# Side-chain substitutions in a minibinder against a bacterial RES domain-containing protein

The target is a bacterial RES domain-containing protein.

Target sequence: MELTPPIQEINYTRTHRLIPSRFPPVGILNEVASPEDLTDIFELESWTNDRISEELGIIERIPPSEWVLGNPNATIIMAAFCHPRPGGSRFNDESVGAWYAALSLKTAHAEVLYHRQRELAEVGVLNTSFVMRDYVAEFKTNFHSLLARDSKFENYYDPISYRASQELGTRLRNMGSNGIVYRSVRDPKGKCVVCFRPRQVLNVRQGSHFEYKLSDTYPPSIHKLNSNAVS

Starting minibinder sequence: FDEEDEKLYDFIMELRREALEDVKKKNPGVTQEMIEEFMKLVEDNRDTEIEKIALLKEAGFDQERIIHLQVLRALIIFQFRLFKY

Predicted structure:
Amino acid sequence: MELTPPIQEINYTRTHRLIPSRFPPVGILNEVASPEDLTDIFELESWTNDRISEELGIIERIPPSEWVLGNPNATIIMAAFCHPRPGGSRFNDESVGAWYAALSLKTAHAEVLYHRQRELAEVGVLNTSFVMRDYVAEFKTNFHSLLARDSKFENYYDPISYRASQELGTRLRNMGSNGIVYRSVRDPKGKCVVCFRPRQVLNVRQGSHFEYKLSDTYPPSIHKLNSNAVS
Amino acid sequence: FDEEDEKLYDFIMELRREALEDVKKKNPGVTQEMIEEFMKLVEDNRDTEIEKIALLKEAGFDQERIIHLQVLRALIIFQFRLFKY
Repeated sequence: MELTPPIQEINYTRTHRLIPSRFPPVGILNEVASPEDLTDIFELESWTNDRISEELGIIERIPPSEWVLGNPNATIIMAAFCHPRPGGSRFNDESVGAWYAALSLKTAHAEVLYHRQRELAEVGVLNTSFVMRDYVAEFKTNFHSLLARDSKFENYYDPISYRASQELGTRLRNMGSNGIVYRSVRDPKGKCVVCFRPRQVLNVRQGSHFEYKLSDTYPPSIHKLNSNAVS
Repeated sequence: FDEEDEKLYDFIMELRREALEDVKKKNPGVTQEMIEEFMKLVEDNRDTEIEKIALLKEAGFDQERIIHLQVLRALIIFQFRLFKY
């Protein structure tokens, strides 16, 4: 008997996903490709197996009908699904990624700080700075909801182990779920979403850049950058 | 492999490099190292790439369309590769 959370209609017009800004802001694919071009390319990819397609192997894990191509920022959307983190994330394993976002910048910053501080501690780096780029997106659809304070959901909020939450996320994705709305573990009053469907990530646009400074002497600081200060 | 398909592959590879150099000019975060690494990956798959040319010809695509699609495909793959962590 497997637990299935209730479905909730969501309509979020401003969610935040922070991505390292050192990656170039590519995503002008629709300037060079027509829908007809993309259809022919998808068909060609289905005719053969090769190392190039295998190098992008995660694209094969997402049905071609769900691909977002020819859309502004299509590359940044598809990258979230094609390049899961090693060991996965809270609601996906390494087999396929998902789009994670917070309902506020405060929550998004808390999530970045937690993960980045742990990564740097593992390699012994105590003083560093880095820049994150905000991507703002909208969601207007039905998600499964873990927002209720229900003891049956407790294992999905484990601050360390993702085993139970990854099992849930994988099962819900396979059942056709668009995603999950849940409470932030790293910012207790914040809310987050995970979206399993590339085409449900709507109206993606670039937001601000933020410089994070980590120190063994001072608390972490976050500084919003002017657009002229970033490359 | 058909000699004409091999020659067409060589021409497409030249056009692929030219297109990626143009992407680099327009996108400061794209480095020459990224381009060279990608071109090496494609070169390591030469036989499969030539097979795709032959399949497109069998499907009735003319040479101009084949060139266009194969250069565009390389650009798509390169852009996805840029976000690999």

Every structure and outcome described here comes from computational prediction, and none from measurement.

## Round 1: A59E/L72F/R73A

With A59E/L72F/R73A, the binder is predicted to bind about as strongly as the starting design. In the binder's second helix, Glu59 rests against target Trp47 as Ala59 does. In its third helix, Leu72 touches target Val32, Ala33, Asp37 and Ile41, of which Phe72 retains only Val32. Binder Ala73 still meets target Ile41 but lacks the arginine's salt bridges to Glu45 and Asp50.

These losses cost surprisingly little, so the bridges may be dispensable, or offset by other changes. The starting sequence remains the working design.

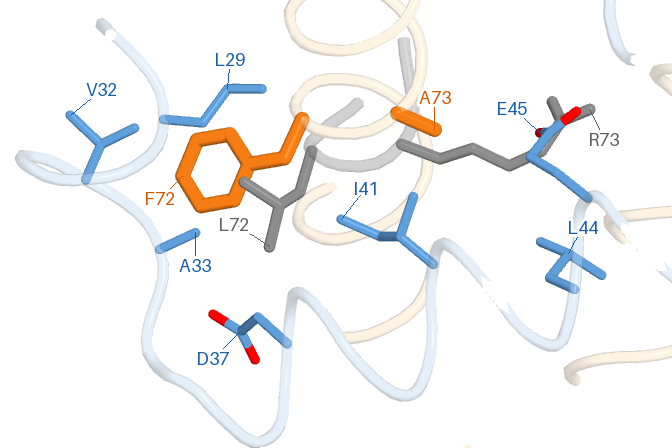
R73A and L72F near target Val32, Asp37, Ile41 and Glu45, with old side chains in gray, new ones in orange and target residues in blue. Each close-up shows one of several predicted models, with close polar atoms joined by dashes; the text goes by what most predictions agree on, which may be fewer bonds.

## Round 2: R65F/L69Y/F80W

What R65F/L69Y/F80W does to predicted binding is weaken it. All three positions lie in the binder's third helix. In the working design, Arg65 forms salt bridges with target Asp37 and Asp40, and Leu69 lies against the same aspartates. Binder Phe80 touches target Ile59 and makes a backbone hydrogen bond to His83.

The variant cannot be placed reliably on the target, so its contacts are unknown. Lost charge pairing and crowding by larger rings are both plausible causes. The substitutions are dropped.

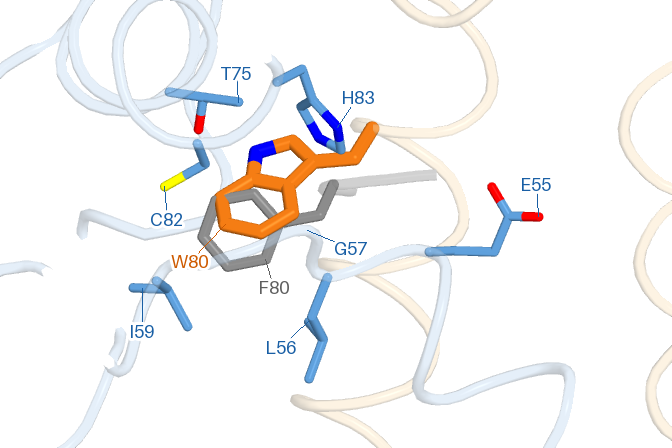
F80W among target Glu55, Leu56, Ile59 and His83.

## Round 3: L69M/F83M

In the presence of L69M/F83M, modelled binding appears essentially unaffected. Binder Met69 keeps the leucine's contact with target Asp40 but loses Asp37. In the binder's C-terminal tail, Phe83 touches target Thr75, Ala79 and His83, whereas Met83 settles against Ile76 and Ala79.

Methionine is flexible and nonpolar, which may let it stand in for either residue without adding much. The working design stays as it is.

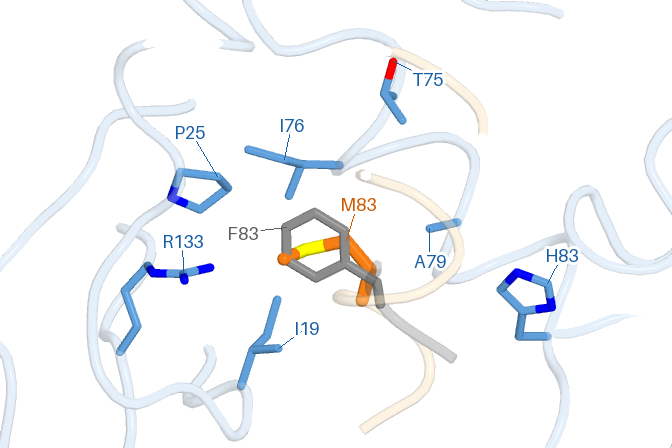
F83M beside target Thr75, Ile76, Ala79 and His83.

## Round 4: G29Y/L82W

The predicted verdict on G29Y/L82W is more or less unchanged binding. Gly29, in a binder loop, has no lasting contact with the target, and Tyr29 only grazes target Ser21 and Arg22. At the end of the binder's third helix, Leu82 brushes target Phe23 and Pro24, while Trp82 lies more fully against Pro24.

Aromatic rings often stack well on proline, but these positions seem too peripheral for the added bulk to pay. Neither substitution is kept.

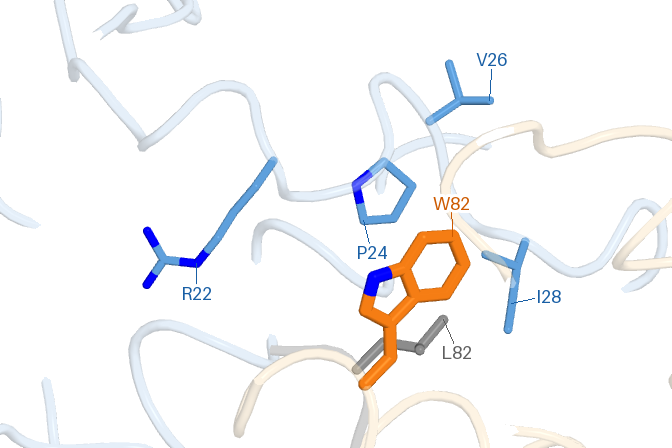
L82W near target Arg22, Pro24 and Val26.

## Round 5: L69W/L82M

One would expect the L69W/L82M variant to bind the target more weakly than the working design. It has no dependable modelled position on the target, leaving no new contacts to inspect.

Binder position 82 has already accommodated tryptophan, so suspicion falls on position 69, next to target Asp37 and Asp40. Leucine and methionine fit there, while the tyrosine and tryptophan variants both lose their placement. Limited room is a reasonable inference, though neither ring is tested alone. The pair is discarded.

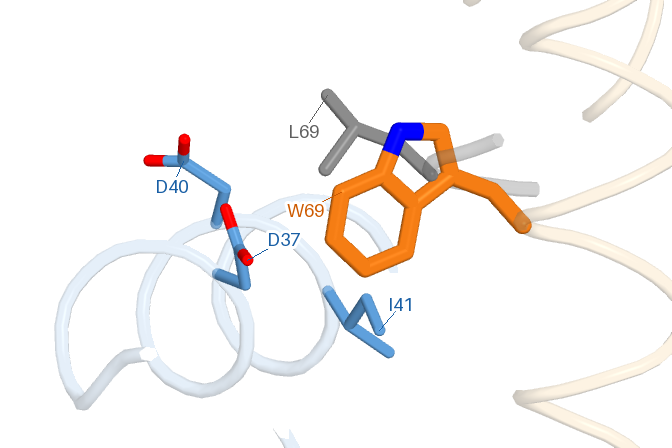
L69W next to target Asp37, Asp40 and Ile41.

## Round 6: L82N

Evaluated alone, L82N gives a binder predicted to bind more strongly than the working design. Binder Asn82 gives up the leucine's glancing contact with target Phe23 and Pro24 and makes no persistent contact of its own. Elsewhere, binder Asn27 and Gln79 come to rest against target Val26, while binder Val42 loosens from target Ile52 and binder Phe83 leaves target Thr75 and Ala79.

The benefit therefore looks indirect. Asparagine is common at helix ends and may help the binder settle against the target's Val26 loop. L82N enters the working design.

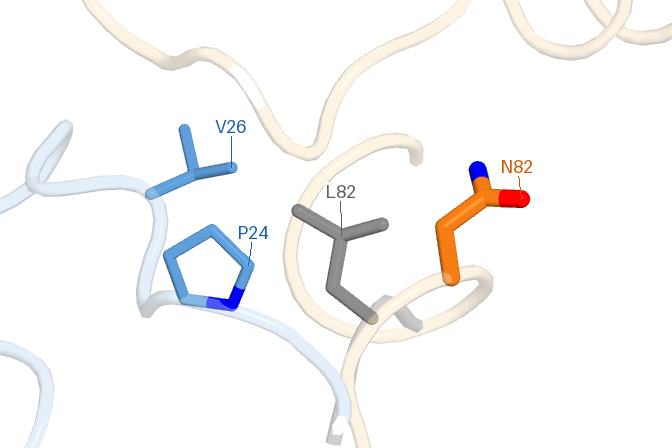
L82N near target Pro24 and Val26.

## Round 7: I76L/Q79E

What I76L/Q79E does to computed binding is strengthen it greatly. Both positions are in the binder's third helix. Ile76 only skims target Leu38, Ile41, Leu56 and Ile59, whereas Leu76 nestles against Ile28, Leu29 and Leu56. Binder Gln79 touches target Val26, Ile28 and Thr75. Glu79 stays against Val26 and Ile28 and adds hydrogen bonds to the backbone of Val26, Gly27 and Ile28. Binder Pro28 also gains contact with target Phe23.

Leucine branches farther from the backbone than isoleucine and may suit this hydrophobic patch better. A carboxylate, meanwhile, is a good partner for exposed backbone NH groups where a loop enters a helix, as the target's does here. The credit cannot be divided, and both substitutions are carried forward.

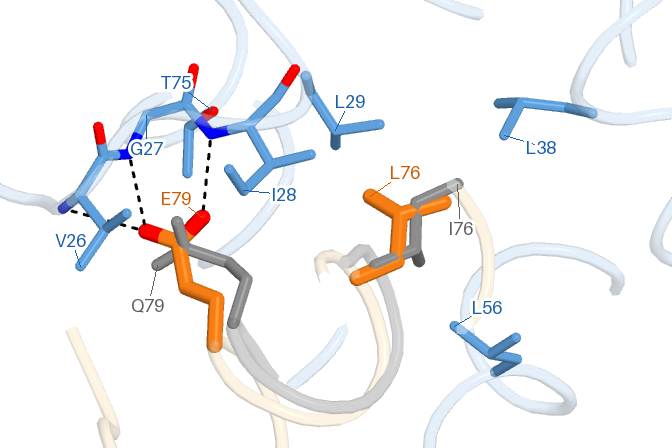
Q79E and I76L with target Val26, Gly27, Ile28, Leu29 and Leu56.

## Round 8: V42A/R65Y/Y85G

In the presence of V42A/R65Y/Y85G, predicted binding appears sharply diminished. Binder position 42, in the second helix, has only marginal contact with target Ile52 as either valine or alanine. Binder Tyr65 replaces the arginine's salt bridges to target Asp37 and Asp40 with hydrogen bonds. The binder's terminal Tyr85 lies against target Pro25, Thr75, Ile76 and Ala79 and hydrogen-bonds to the Val26 backbone, while Gly85 merely brushes Arg17, Ile19 and Ala79.

Removing that ring and weakening the charge pairing could each account for the decline. None of the three is retained.

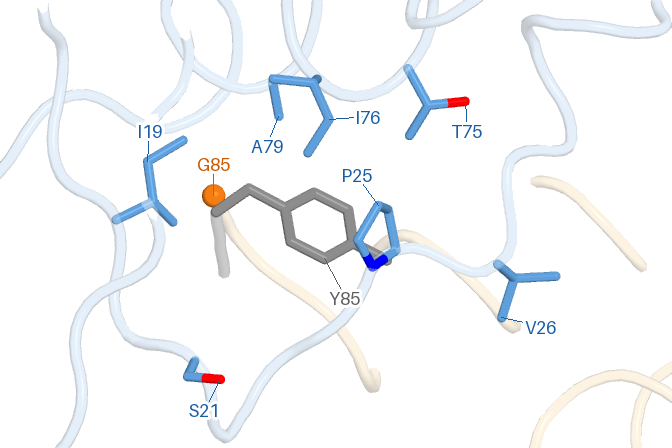
Y85G near target Pro25, Val26, Thr75, Ile76 and Ala79.

## Round 9: V30I/R81T/K84L

The predicted verdict on V30I/R81T/K84L is greatly reduced binding. Ile30, in a binder loop, meets target Val26 more fully than valine does. However, binder Thr81 hardly reaches target Glu55, with which Arg81 forms a salt bridge, and binder Leu84 loses the lysine's contact with target His83. Binder Val23, Pro28 and Leu76 also slip from target Val26, Phe23 and Ile28, respectively.

The variant may suffer both from poorer polar contact around target Glu55 and from a disturbed fit along the Val26 loop. The working design is unchanged.

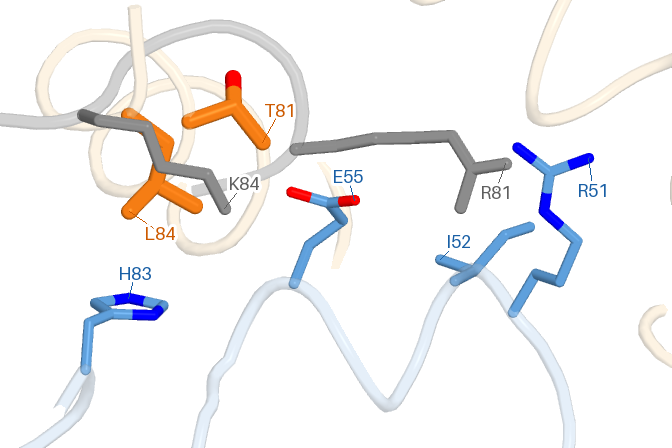
R81T and K84L near target Ile52, Glu55 and His83.

## Round 10: N27Y/F61V/L69D

One would expect the N27Y/F61V/L69D variant to bind far more weakly than the working design. Among the binder residues replaced, Asn27 touches target Val26, Phe61 reaches target Asp40 from the loop before the third helix, and Leu69 covers target Asp37 and Asp40.

Prediction finds no trustworthy arrangement for this complex. An aspartate facing the target's aspartates is likely to be repelled, although the other two substitutions may also contribute. All three are set aside.

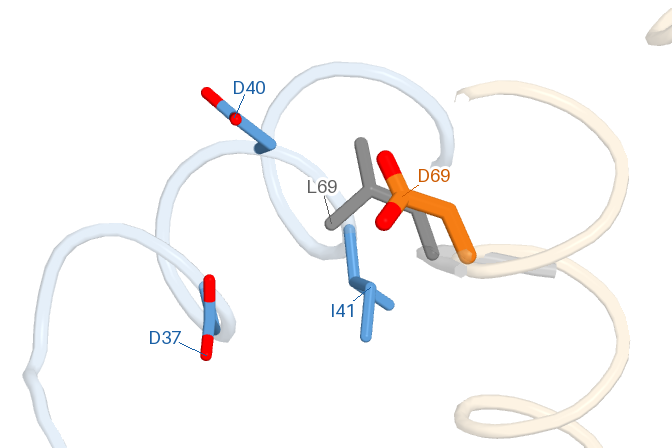
L69D facing target Asp37, Asp40 and Ile41.

## Round 11: L72F/E79S

Evaluated with L72F/E79S, the binder is predicted to bind much more weakly than the working design. Binder Phe72 keeps the leucine's contacts with target Asp37 and Ile41 and exchanges Val32 for Ile28 and Leu38. Binder Ser79 still touches target Ile28 but loses the glutamate's hydrogen bonds to the backbone of Val26, Gly27 and Ile28.

Since L72F is part of a neutral combination in round 1, E79S is the likelier cause. Serine is uncharged and probably too short to reach that backbone. The pair is not adopted.

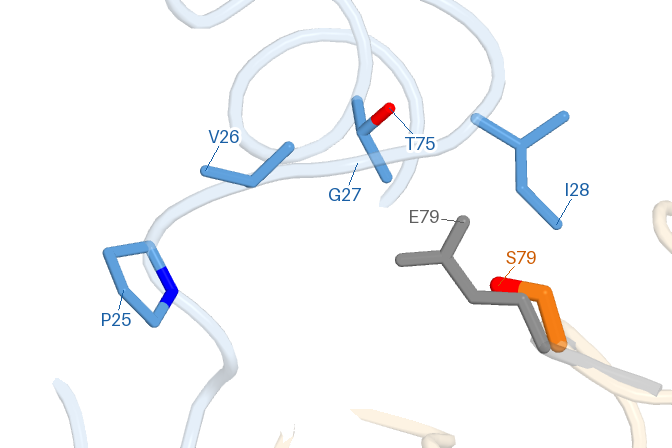
E79S beside target Val26, Gly27 and Ile28.

## Round 12: V23L

What V23L does to modelled binding is weaken it. Val23, in the binder's first helix, rests against target Val26, but Leu23 holds no stable contact. Binder Asn27 shifts from target Val26 to Pro24, binder Pro28 leaves target Phe23, and binder Glu79 loses its hydrogen bond to the Val26 backbone.

In this sequence context, the longer side chain seems to disturb how the binder sits on the target loop. The working design keeps valine.

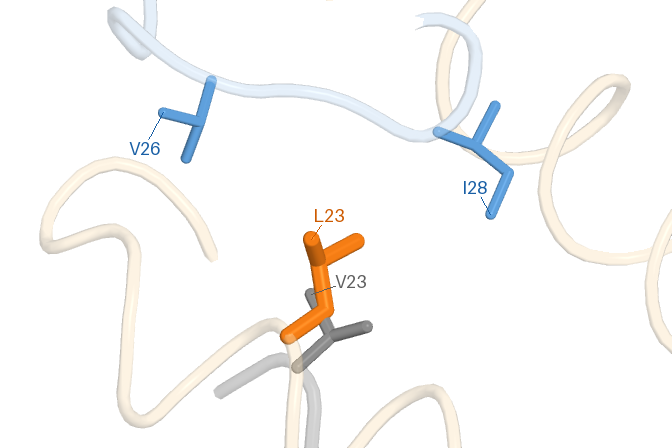
V23L near target Val26 and Ile28.

## Round 13: E79F

In the presence of E79F, computed binding appears strongly diminished. Binder Phe79 spreads across target Phe23, Pro24, Ile28, Thr75 and Ala79, but its ring cannot make the glutamate's hydrogen bonds to the target backbone. Binder Val23, Pro28 and Leu76 again lose their respective partners, target Val26, Phe23 and Ile28.

This single substitution isolates the importance of Glu79. Together with the glutamine and serine variants, it suggests that a well-placed carboxylate is worth more here than broad nonpolar contact. Glutamate stays.

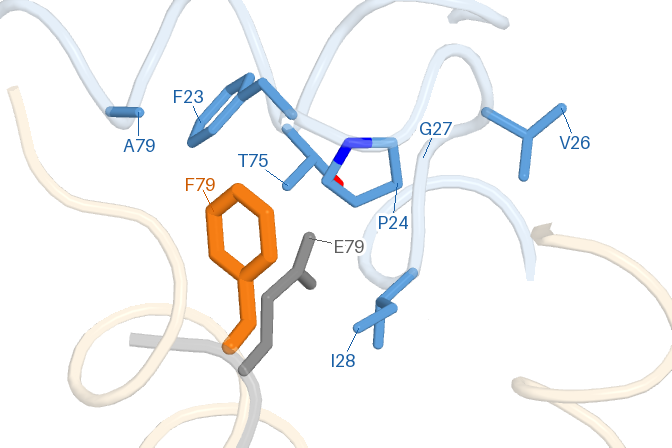
E79F among target Phe23, Pro24, Val26, Ile28 and Thr75.

## Round 14: V23L/V42L/R81N

The predicted verdict on V23L/V42L/R81N is improved binding. This time binder Leu23 keeps the valine's contact with target Val26 and extends to Ile28. Binder Leu42, like valine, only grazes target Ile52. Binder Asn81 trades the arginine's salt bridge with target Glu55 for a hydrogen bond to Ser53, and binder Lys84 takes over the pairing with Glu55.

That handover may explain the contrast with round 9, where Arg81 and Lys84 are removed together. Because V23L alone is unfavorable, the gain appears to depend on one or both of its companions. All three join the working design.

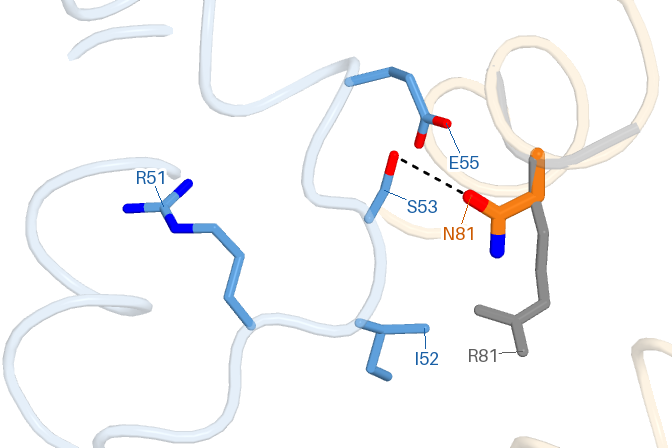
R81N beside target Ile52, Ser53 and Glu55.

## Round 15: L75D

One would expect the L75D variant to bind far more weakly than the working design. Position 75, in the binder's third helix, touches target Ile28 as either leucine or aspartate. With aspartate, though, binder Leu23, Asn27 and Pro28 lose contact with target Ile28, Val26 and Phe23, respectively.

Pressing a charge against a hydrophobic side chain costs it water without supplying a polar partner, which probably unsettles the whole patch. Leucine is retained.

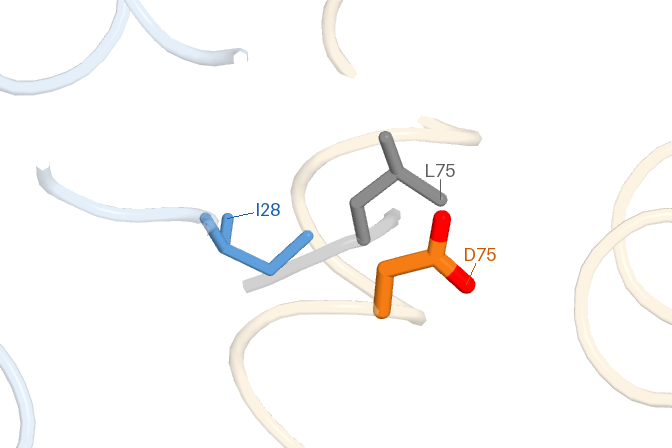
L75D against target Ile28.

## The final design

The best design overall comes from round 14. It carries V23L/V42L/I76L/Q79E/R81N/L82N, has a confidently modelled interface, and is predicted to bind much more strongly than the starting design.

Final sequence: FDEEDEKLYDFIMELRREALEDLKKKNPGVTQEMIEEFMKLLEDNRDTEIEKIALLKEAGFDQERIIHLQVLRALLIFEFNNFKY

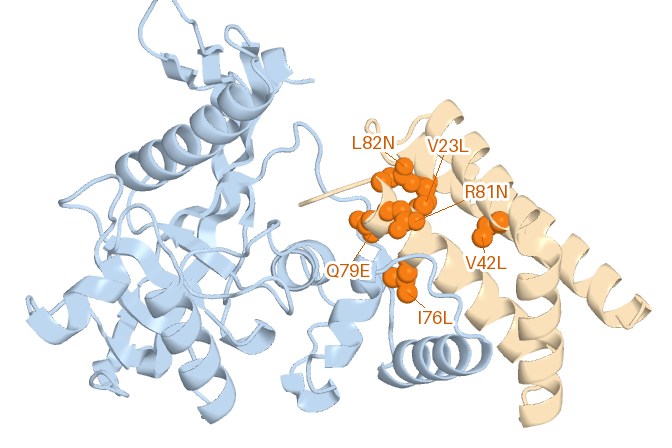
The final complex, with the target in pale blue, the binder in pale orange and side chains that differ from the start as orange spheres.

## What this target wants from a binder

The predictions favor a close fit to the target stretch from Val26 to Leu29. Glutamate at binder position 79 engages its backbone, while leucines at 75 and 76 cover its hydrophobic side chains. The clearest penalties come from a ring at 79 or an aspartate at 75. Binder Leu72 and Phe80 extend the nonpolar surface, and Tyr85, lying between target Pro25 and Ile76, appears worth keeping.

Opposite target Asp37 and Asp40, the models favor arginine at binder position 65 and leucine or methionine at 69. Aromatics at either position, and aspartate at 69, look risky, although all are tested only in combinations. Near target Ser53 and Glu55, binder Asn81 and Lys84 supply a hydrogen bond and a positive charge, and making both positions less polar seems unwise.

At the edges, the predictions prefer asparagine at binder position 82 to a large hydrophobic residue, and they support leucine at 23 only in the company of V42L/R81N.